Mutating a minibinder against a TraB/GumN family protein

The target was a TraB/GumN family protein from Flavobacteriaceae.

Target sequence: MISNIYLISIVHKEKGNCTSDSLYEILVRIKPDVVFCEVSPKMFESFKKGLIQSSLELNSINMLSKNHSFSFVAIDSYPAPNMNFRNQVNEMFDSIGKDEKHTNAWRKNNENTHKFGFEYLNSNENIMLFDELAKREKVMITQLGNSEYKNIYKKWLDFHDNRENEMLENINSYIERNKFEKAVFLCGSAHRKSFIYKIEQMNFNLNWIFQLPR

Starting binder: PSEEVKSLLAQIKEVFEASGVSQELFNIYMEAMELVKNSGGMSDEKLVAELKDKLDMAQRKLKRMQ

In silico complex, binder last:
Amino acid sequence: MISNIYLISIVHKEKGNCTSDSLYEILVRIKPDVVFCEVSPKMFESFKKGLIQSSLELNSINMLSKNHSFSFVAIDSYPAPNMNFRNQVNEMFDSIGKDEKHTNAWRKNNENTHKFGFEYLNSNENIMLFDELAKREKVMITQLGNSEYKNIYKKWLDFHDNRENEMLENINSYIERNKFEKAVFLCGSAHRKSFIYKIEQMNFNLNWIFQLPR
Amino acid sequence: PSEEVKSLLAQIKEVFEASGVSQELFNIYMEAMELVKNSGGMSDEKLVAELKDKLDMAQRKLKRMQ
């Protein structure tokens, strides 16, 4: 029997109808044996030690743990990029953010998250808005005519590609060593399209479910 | 650590917390804490300058997330 795994797109801070309570209700409907989360092991340890405040998803996990037994696996183990690169990315996106269409797409994304919560975050509309953001970023890099920004943008895409691949490799390593019936993978909604594509290419020995549970 | 260093760490933590506990801002906050912890042999002026750079990077990232 092939194990089931839900890909669930989230945001890390409550916003309108997107709350820890609503994520908790989704998780209760699944009753997962394993929760994979886009969080570094260091961040999770810091949370357990009380050194940092809880996030939307970690609050939901705490609520779930009161009545359900499951394994929590922090899978975002990819190293942070160096400081110089992070500064270059910020400078590039400051310039990209001057584009009104890019700003409008972010505003619509935030409005939809506020109004529709996890239904929006796990919808094709979410994917379409992030596609519009990427489109405007490429247009702005071309219009700015800055070859350095073109290079930084490519490196930024490569960084996230590698980070996403490592997270999926960490999930695959876990399933090779551990048996479970149901799992969830909690990830930031900006990654949704990329993870769906990669999952479809990797031929996991899992039944991935992209729809929220009924 | 000096009062200015303590203030800069608190500001970086506030930026991280305002982001909804983002992994990227967590990394900046942890790097700032490690810098202060391992600051032996570094002048206060250099430590303050490096913390100000981290704070600026965190603030610019937070602005982009909003």

All structures and binding changes here were computed predictions, not measurements.

Trial 1. Glu31→Tyr, in the binder's second helix, ranked far worse than the starting design. The glutamate had formed a salt bridge with target Arg86, and the variant could not be placed reliably on the target. Tyrosine is bulky and neutral, so losing the charge pair was a likely cause.

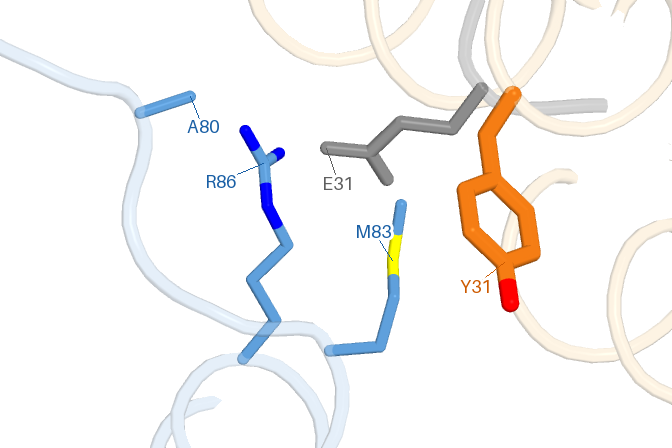
Glu31→Tyr with target Ala80, Met83 and Arg86, showing the old side chain in gray, the new one in orange and target residues in blue. The close-ups each come from a single predicted structure, whose polar contacts are dashed; the text goes by what most predictions agree on, which may be fewer bonds.

Trial 2. With Phe26→Lys and Met30→Ser, both in helix 2, predicted affinity fell sharply. The binder's Phe26 had rested against target Lys42, Met43, Ser46 and Ile52, while Met30 only grazed target Ser46. No dependable complex emerged. Trading a hydrophobic ring for a positive charge near a target lysine may have hurt, though the two mutations were not separated.

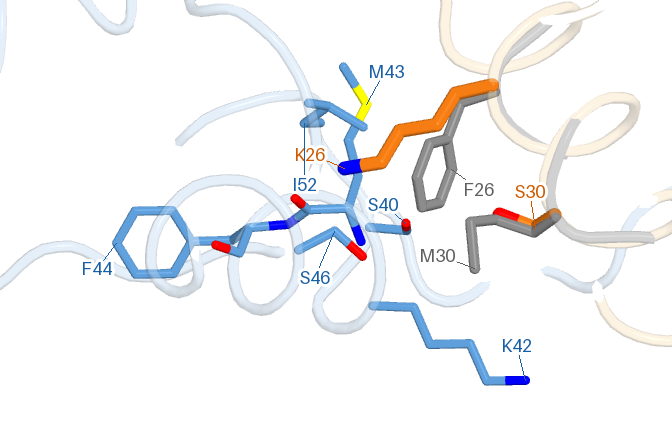
Phe26→Lys and Met30→Ser, overlaid on the earlier pose, with target Lys42, Met43, Ser46 and Ile52.

Trial 3. Phe16→Tyr, in helix 1, was predicted to impair binding severely. The phenylalanine had lain against target Ile52, and adding just a hydroxyl left the binder's placement uncertain. That hydrophobic contact may have had little tolerance for a longer ring system with a polar tip.

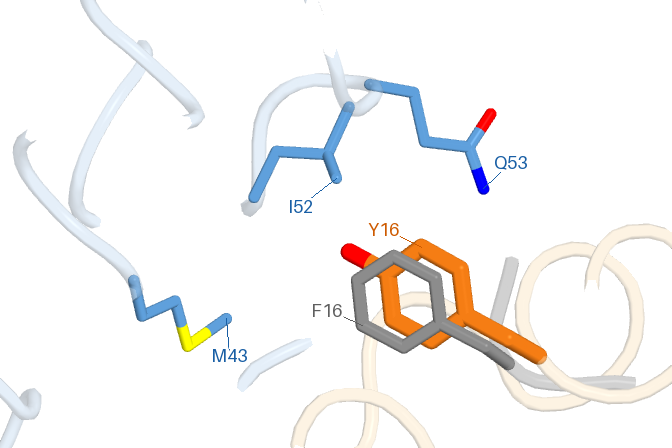
Phe16→Tyr with target Met43, Ile52 and Gln53.

Trial 4. Arg64→Glu, in helix 3, ranked much lower. Arginine had hydrogen-bonded to target Asn90 and leaned on target Phe93, whereas the variant had no convincing docked position. Shorter and oppositely charged, glutamate probably could not do both jobs.

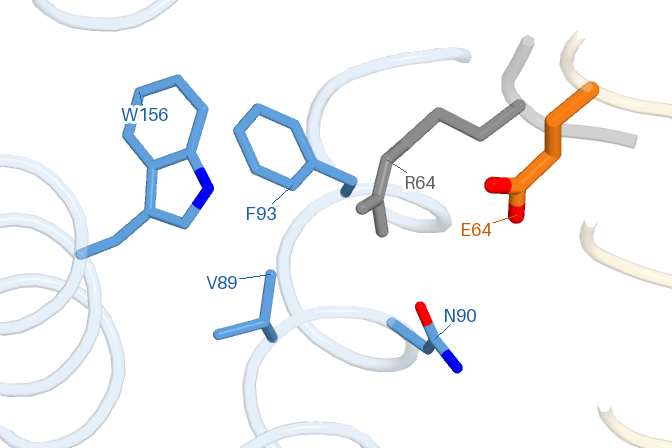
Arg64→Glu with target Val89, Asn90, Phe93 and Trp156.

Trial 5. Gly20→Asn, in the loop after helix 1, came with Glu31→Phe, and predicted affinity fell steeply. The glycine had only brushed target His12, Lys13 and Ser55, and the new contacts were too uncertain to read. As in trial 1, an aromatic ring replaced the charge partner of target Arg86, although losing a flexible glycine could also have mattered.

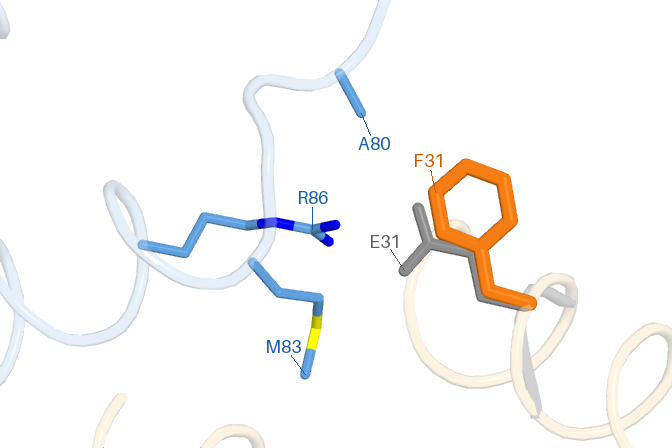
Glu31→Phe, overlaid on the earlier pose, with target Ala80, Met83 and Arg86.

Trial 6. Glu17→Phe, in helix 1, ranked far below the starting design. Glutamate had sat against target Gln53, and the variant found no clear binding arrangement. A large nonpolar ring may have been a poor match for the polar groups of that target loop.

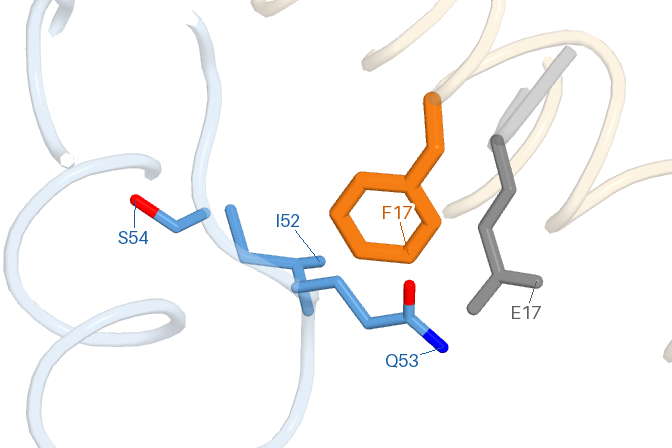
Glu17→Phe with target Ile52, Gln53 and Ser54.

Trial 7. Lys54→Arg, in helix 3, was predicted to improve binding. Lysine had scarcely reached target Met83, but arginine settled against it. Arginine keeps the positive charge while adding reach and a broad, flat end, which plausibly gave the methionine more surface to meet. This became the best design so far.

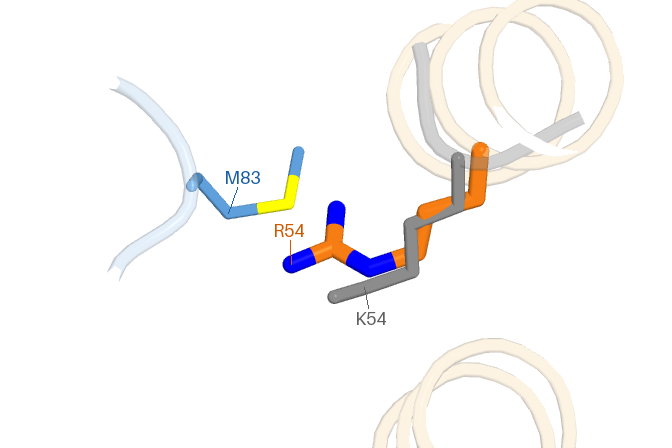
Lys54→Arg with target Met83.

Trial 8. Ala18→Leu, in helix 1, ranked worse than the Arg54 design. Alanine had made only glancing contact with target Lys13, while leucine formed a backbone hydrogen bond to it. Elsewhere, however, binder Met57 lost its backbone hydrogen bond to target Asn90, and binder Arg60 stopped resting on that residue. Added bulk on one helix may have unsettled another.

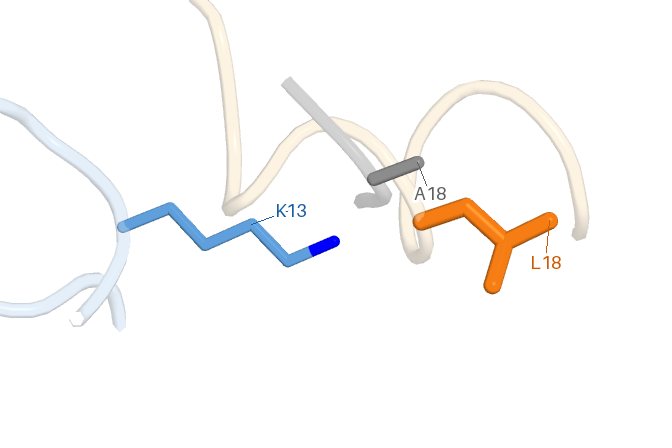
Ala18→Leu with target Lys13.

Trial 9. Met57→Val, in helix 3, made predicted affinity rise substantially. Valine kept methionine's contacts with target Met83 and Arg86 and the backbone hydrogen bond to target Asn90, while binder Ile28 gained contact with that same arginine. The compact side chain perhaps let the surfaces fit more closely. Val57 joined Arg54 in the best design so far.

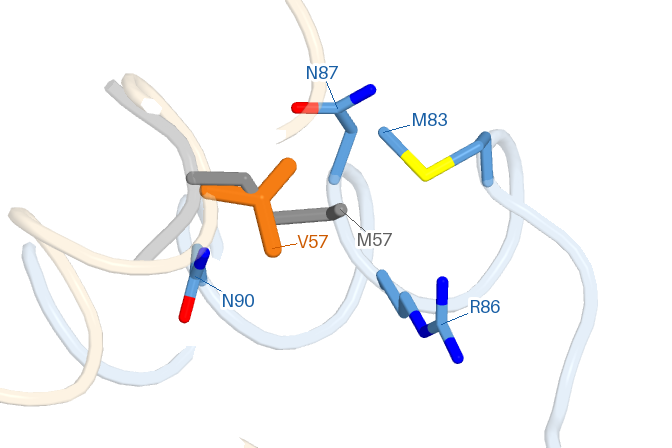
Met57→Val with target Met83, Arg86, Asn87 and Asn90.

Trial 10. Gln66→His, at the binder's C-terminus, left the ranking about the same. Glutamine had skimmed target Trp106 and Asn110, and histidine lay more fully against the tryptophan. That contact brought no evident benefit, possibly because chain ends tend to be mobile, and the mutation was not kept.

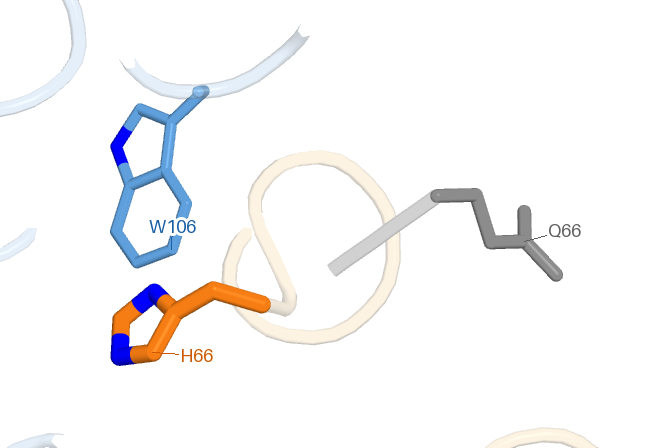
Gln66→His with target Trp106, the old binder overlaid on the new pose.

Trial 11. Together, Phe26→Trp and Ile28→Gln in helix 2 ranked far worse. Tryptophan still met target Met43, Ser46 and Ile52 but no longer Lys42, and glutamine kept isoleucine's contact with target Arg86. The binder shifted, and its Gln23 lost its hydrogen bonds to the side chain and backbone of target Ser40. The larger ring may have forced the move, but either mutation could have contributed.

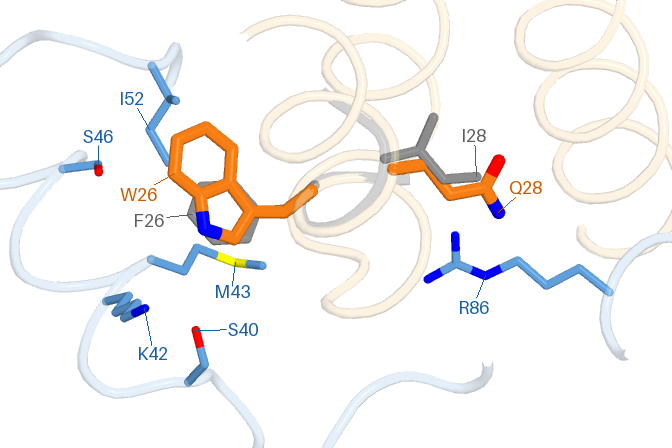
Phe26→Trp and Ile28→Gln with target Ser40, Lys42, Met43, Ser46, Ile52 and Arg86.

Trial 12. Phe26→Val alone was predicted to impair binding greatly. Without the ring that had spanned target Lys42, Met43, Ser46 and Ile52, the binder had no well-defined position. Valine is also hydrophobic, which suggested that size and shape mattered here as well.

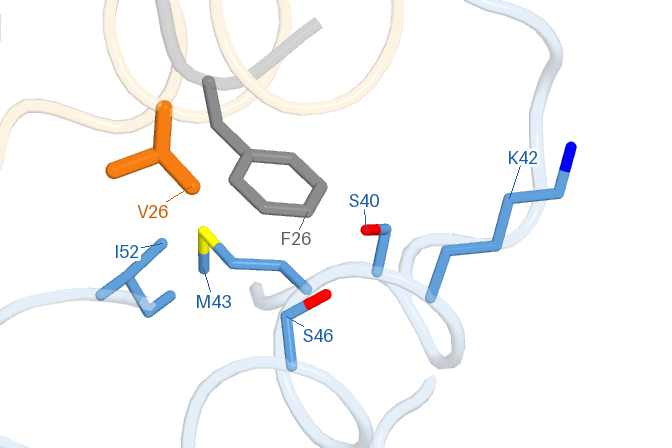
Phe26→Val with target Ser40, Lys42, Met43, Ser46 and Ile52.

Trial 13. After Ile28→Trp and Arg64→Ser, predicted affinity fell a long way. The isoleucine had touched target Arg86, and the binder's arginine had engaged target Asn90 and Phe93. No trustworthy arrangement replaced these contacts. The result echoed the loss of Arg64 in trial 4, though the bulky tryptophan could have shared the blame.

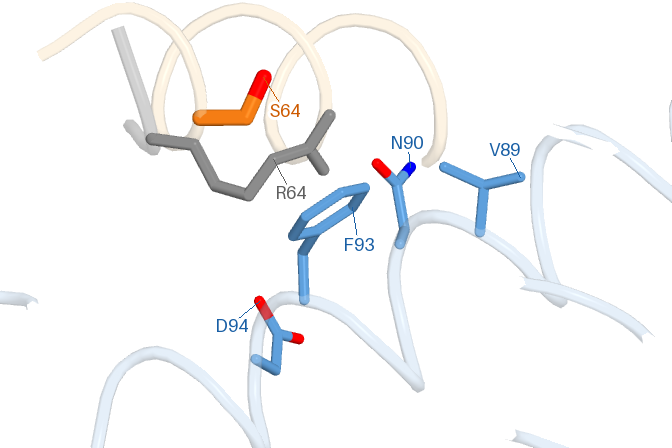
Arg64→Ser, overlaid on the earlier pose, with target Val89, Asn90, Phe93 and Asp94.

Trial 14. Asn27→Ile and Ile28→His, neighbors in helix 2, ranked lower. The new isoleucine pressed against target Tyr78 and Ala80, which asparagine had only grazed. Histidine retained contact with target Arg86, added a hydrogen bond to it and reached target Met83. Binder Gln23, Glu24 and Arg60 gained contacts too. These gains did not explain the drop, and neither mutation was kept.

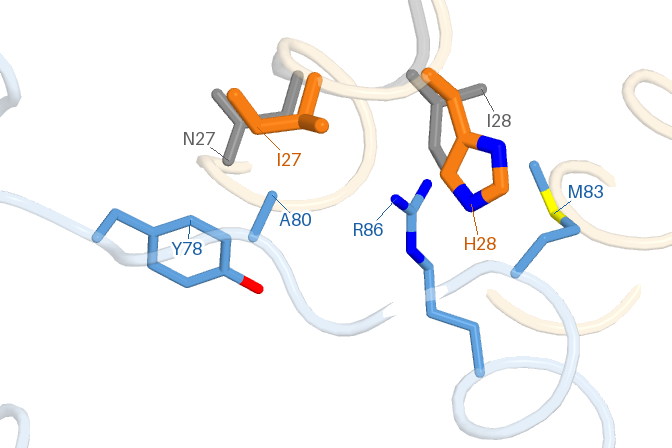
Asn27→Ile and Ile28→His with target Tyr78, Ala80, Met83 and Arg86.

Trial 15. Val21→Ile, in the loop after helix 1, left predicted affinity essentially unchanged. Isoleucine preserved valine's contacts with target Met43 and Ser55 and extended to target Gln53. The site seemed to tolerate the extra carbon without rewarding it, so valine stayed.

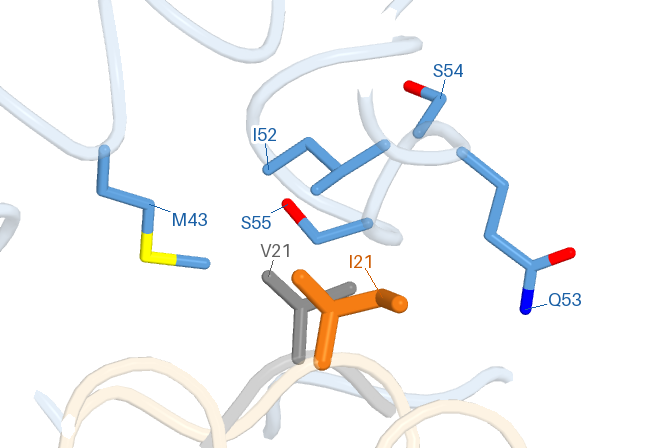
Val21→Ile with target Met43, Ile52, Gln53, Ser54 and Ser55.

Trial 16. Phe16→Met in helix 1, paired with Ser22→Asp in the following loop, ranked higher than the best design so far. Methionine maintained the contact with target Ile52, and aspartate lightly touched target Met43, whereas serine had lacked a steady partner. Binder Glu17 gained contact with target Ile52 and hydrogen bonds to the backbone of target Gln53 and Ser54. A flexible methionine may have let helix 1 sit closer, but neither mutation was tested alone. Both were kept.

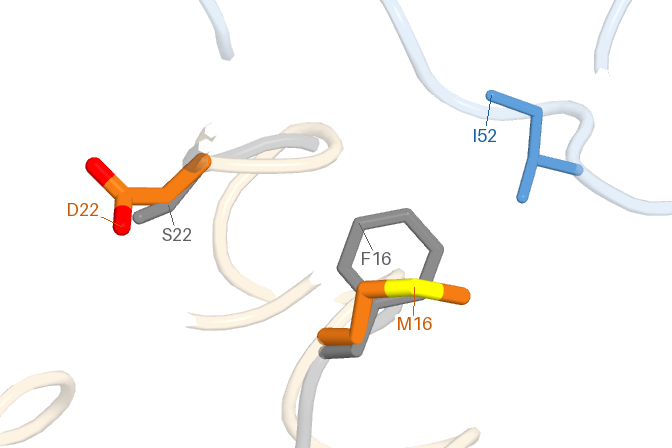
Phe16→Met and Ser22→Asp with target Ile52.

The best design overall carried Phe16→Met, Ser22→Asp, Lys54→Arg and Met57→Val. It ranked far better than the start, and its interface was predicted with confidence.

Final binder: PSEEVKSLLAQIKEVMEASGVDQELFNIYMEAMELVKNSGGMSDEKLVAELKDRLDVAQRKLKRMQ

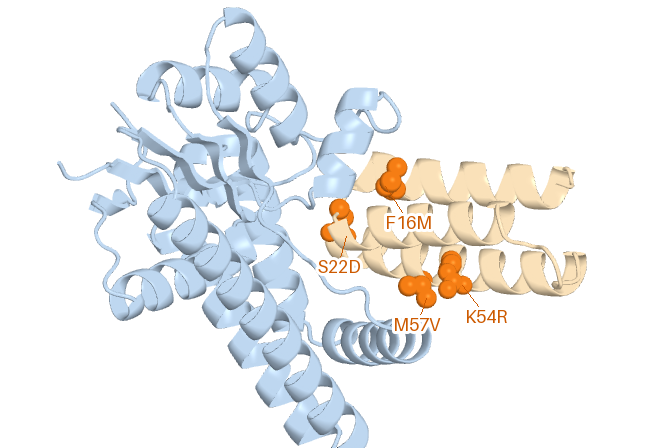
The final complex, with the target in pale blue, the binder in pale orange and side chains that differ from the start as orange spheres.

Against the target's patch around Met43 and Ile52, the predictions favored well-fitted hydrophobic side chains on the binder: phenylalanine at 26, valine or isoleucine at 21, and methionine at 16, tested alongside Asp22. Hydrogen bonds bordered this patch, from binder Glu17 to target Gln53 and Ser54, and from binder Gln23 to target Ser40.

Along the target helix from Met83 to Asp94, the predictions favored a compact valine at binder position 57 and long arginines at 54 and 64. Complementary charges completed the final interface, with binder Glu24 and Glu31 pairing with target Arg86, and binder Arg60 with target Asp94.

On the binder, the predictions argued against aromatic rings at 17 or 31, tyrosine at 16, leucine at 18, and the tested replacements of Phe26 and Arg64. Extra contacts alone did not guarantee a higher rank, and the favored variants refined the fit while preserving the main hydrophobic contacts and polar pairings.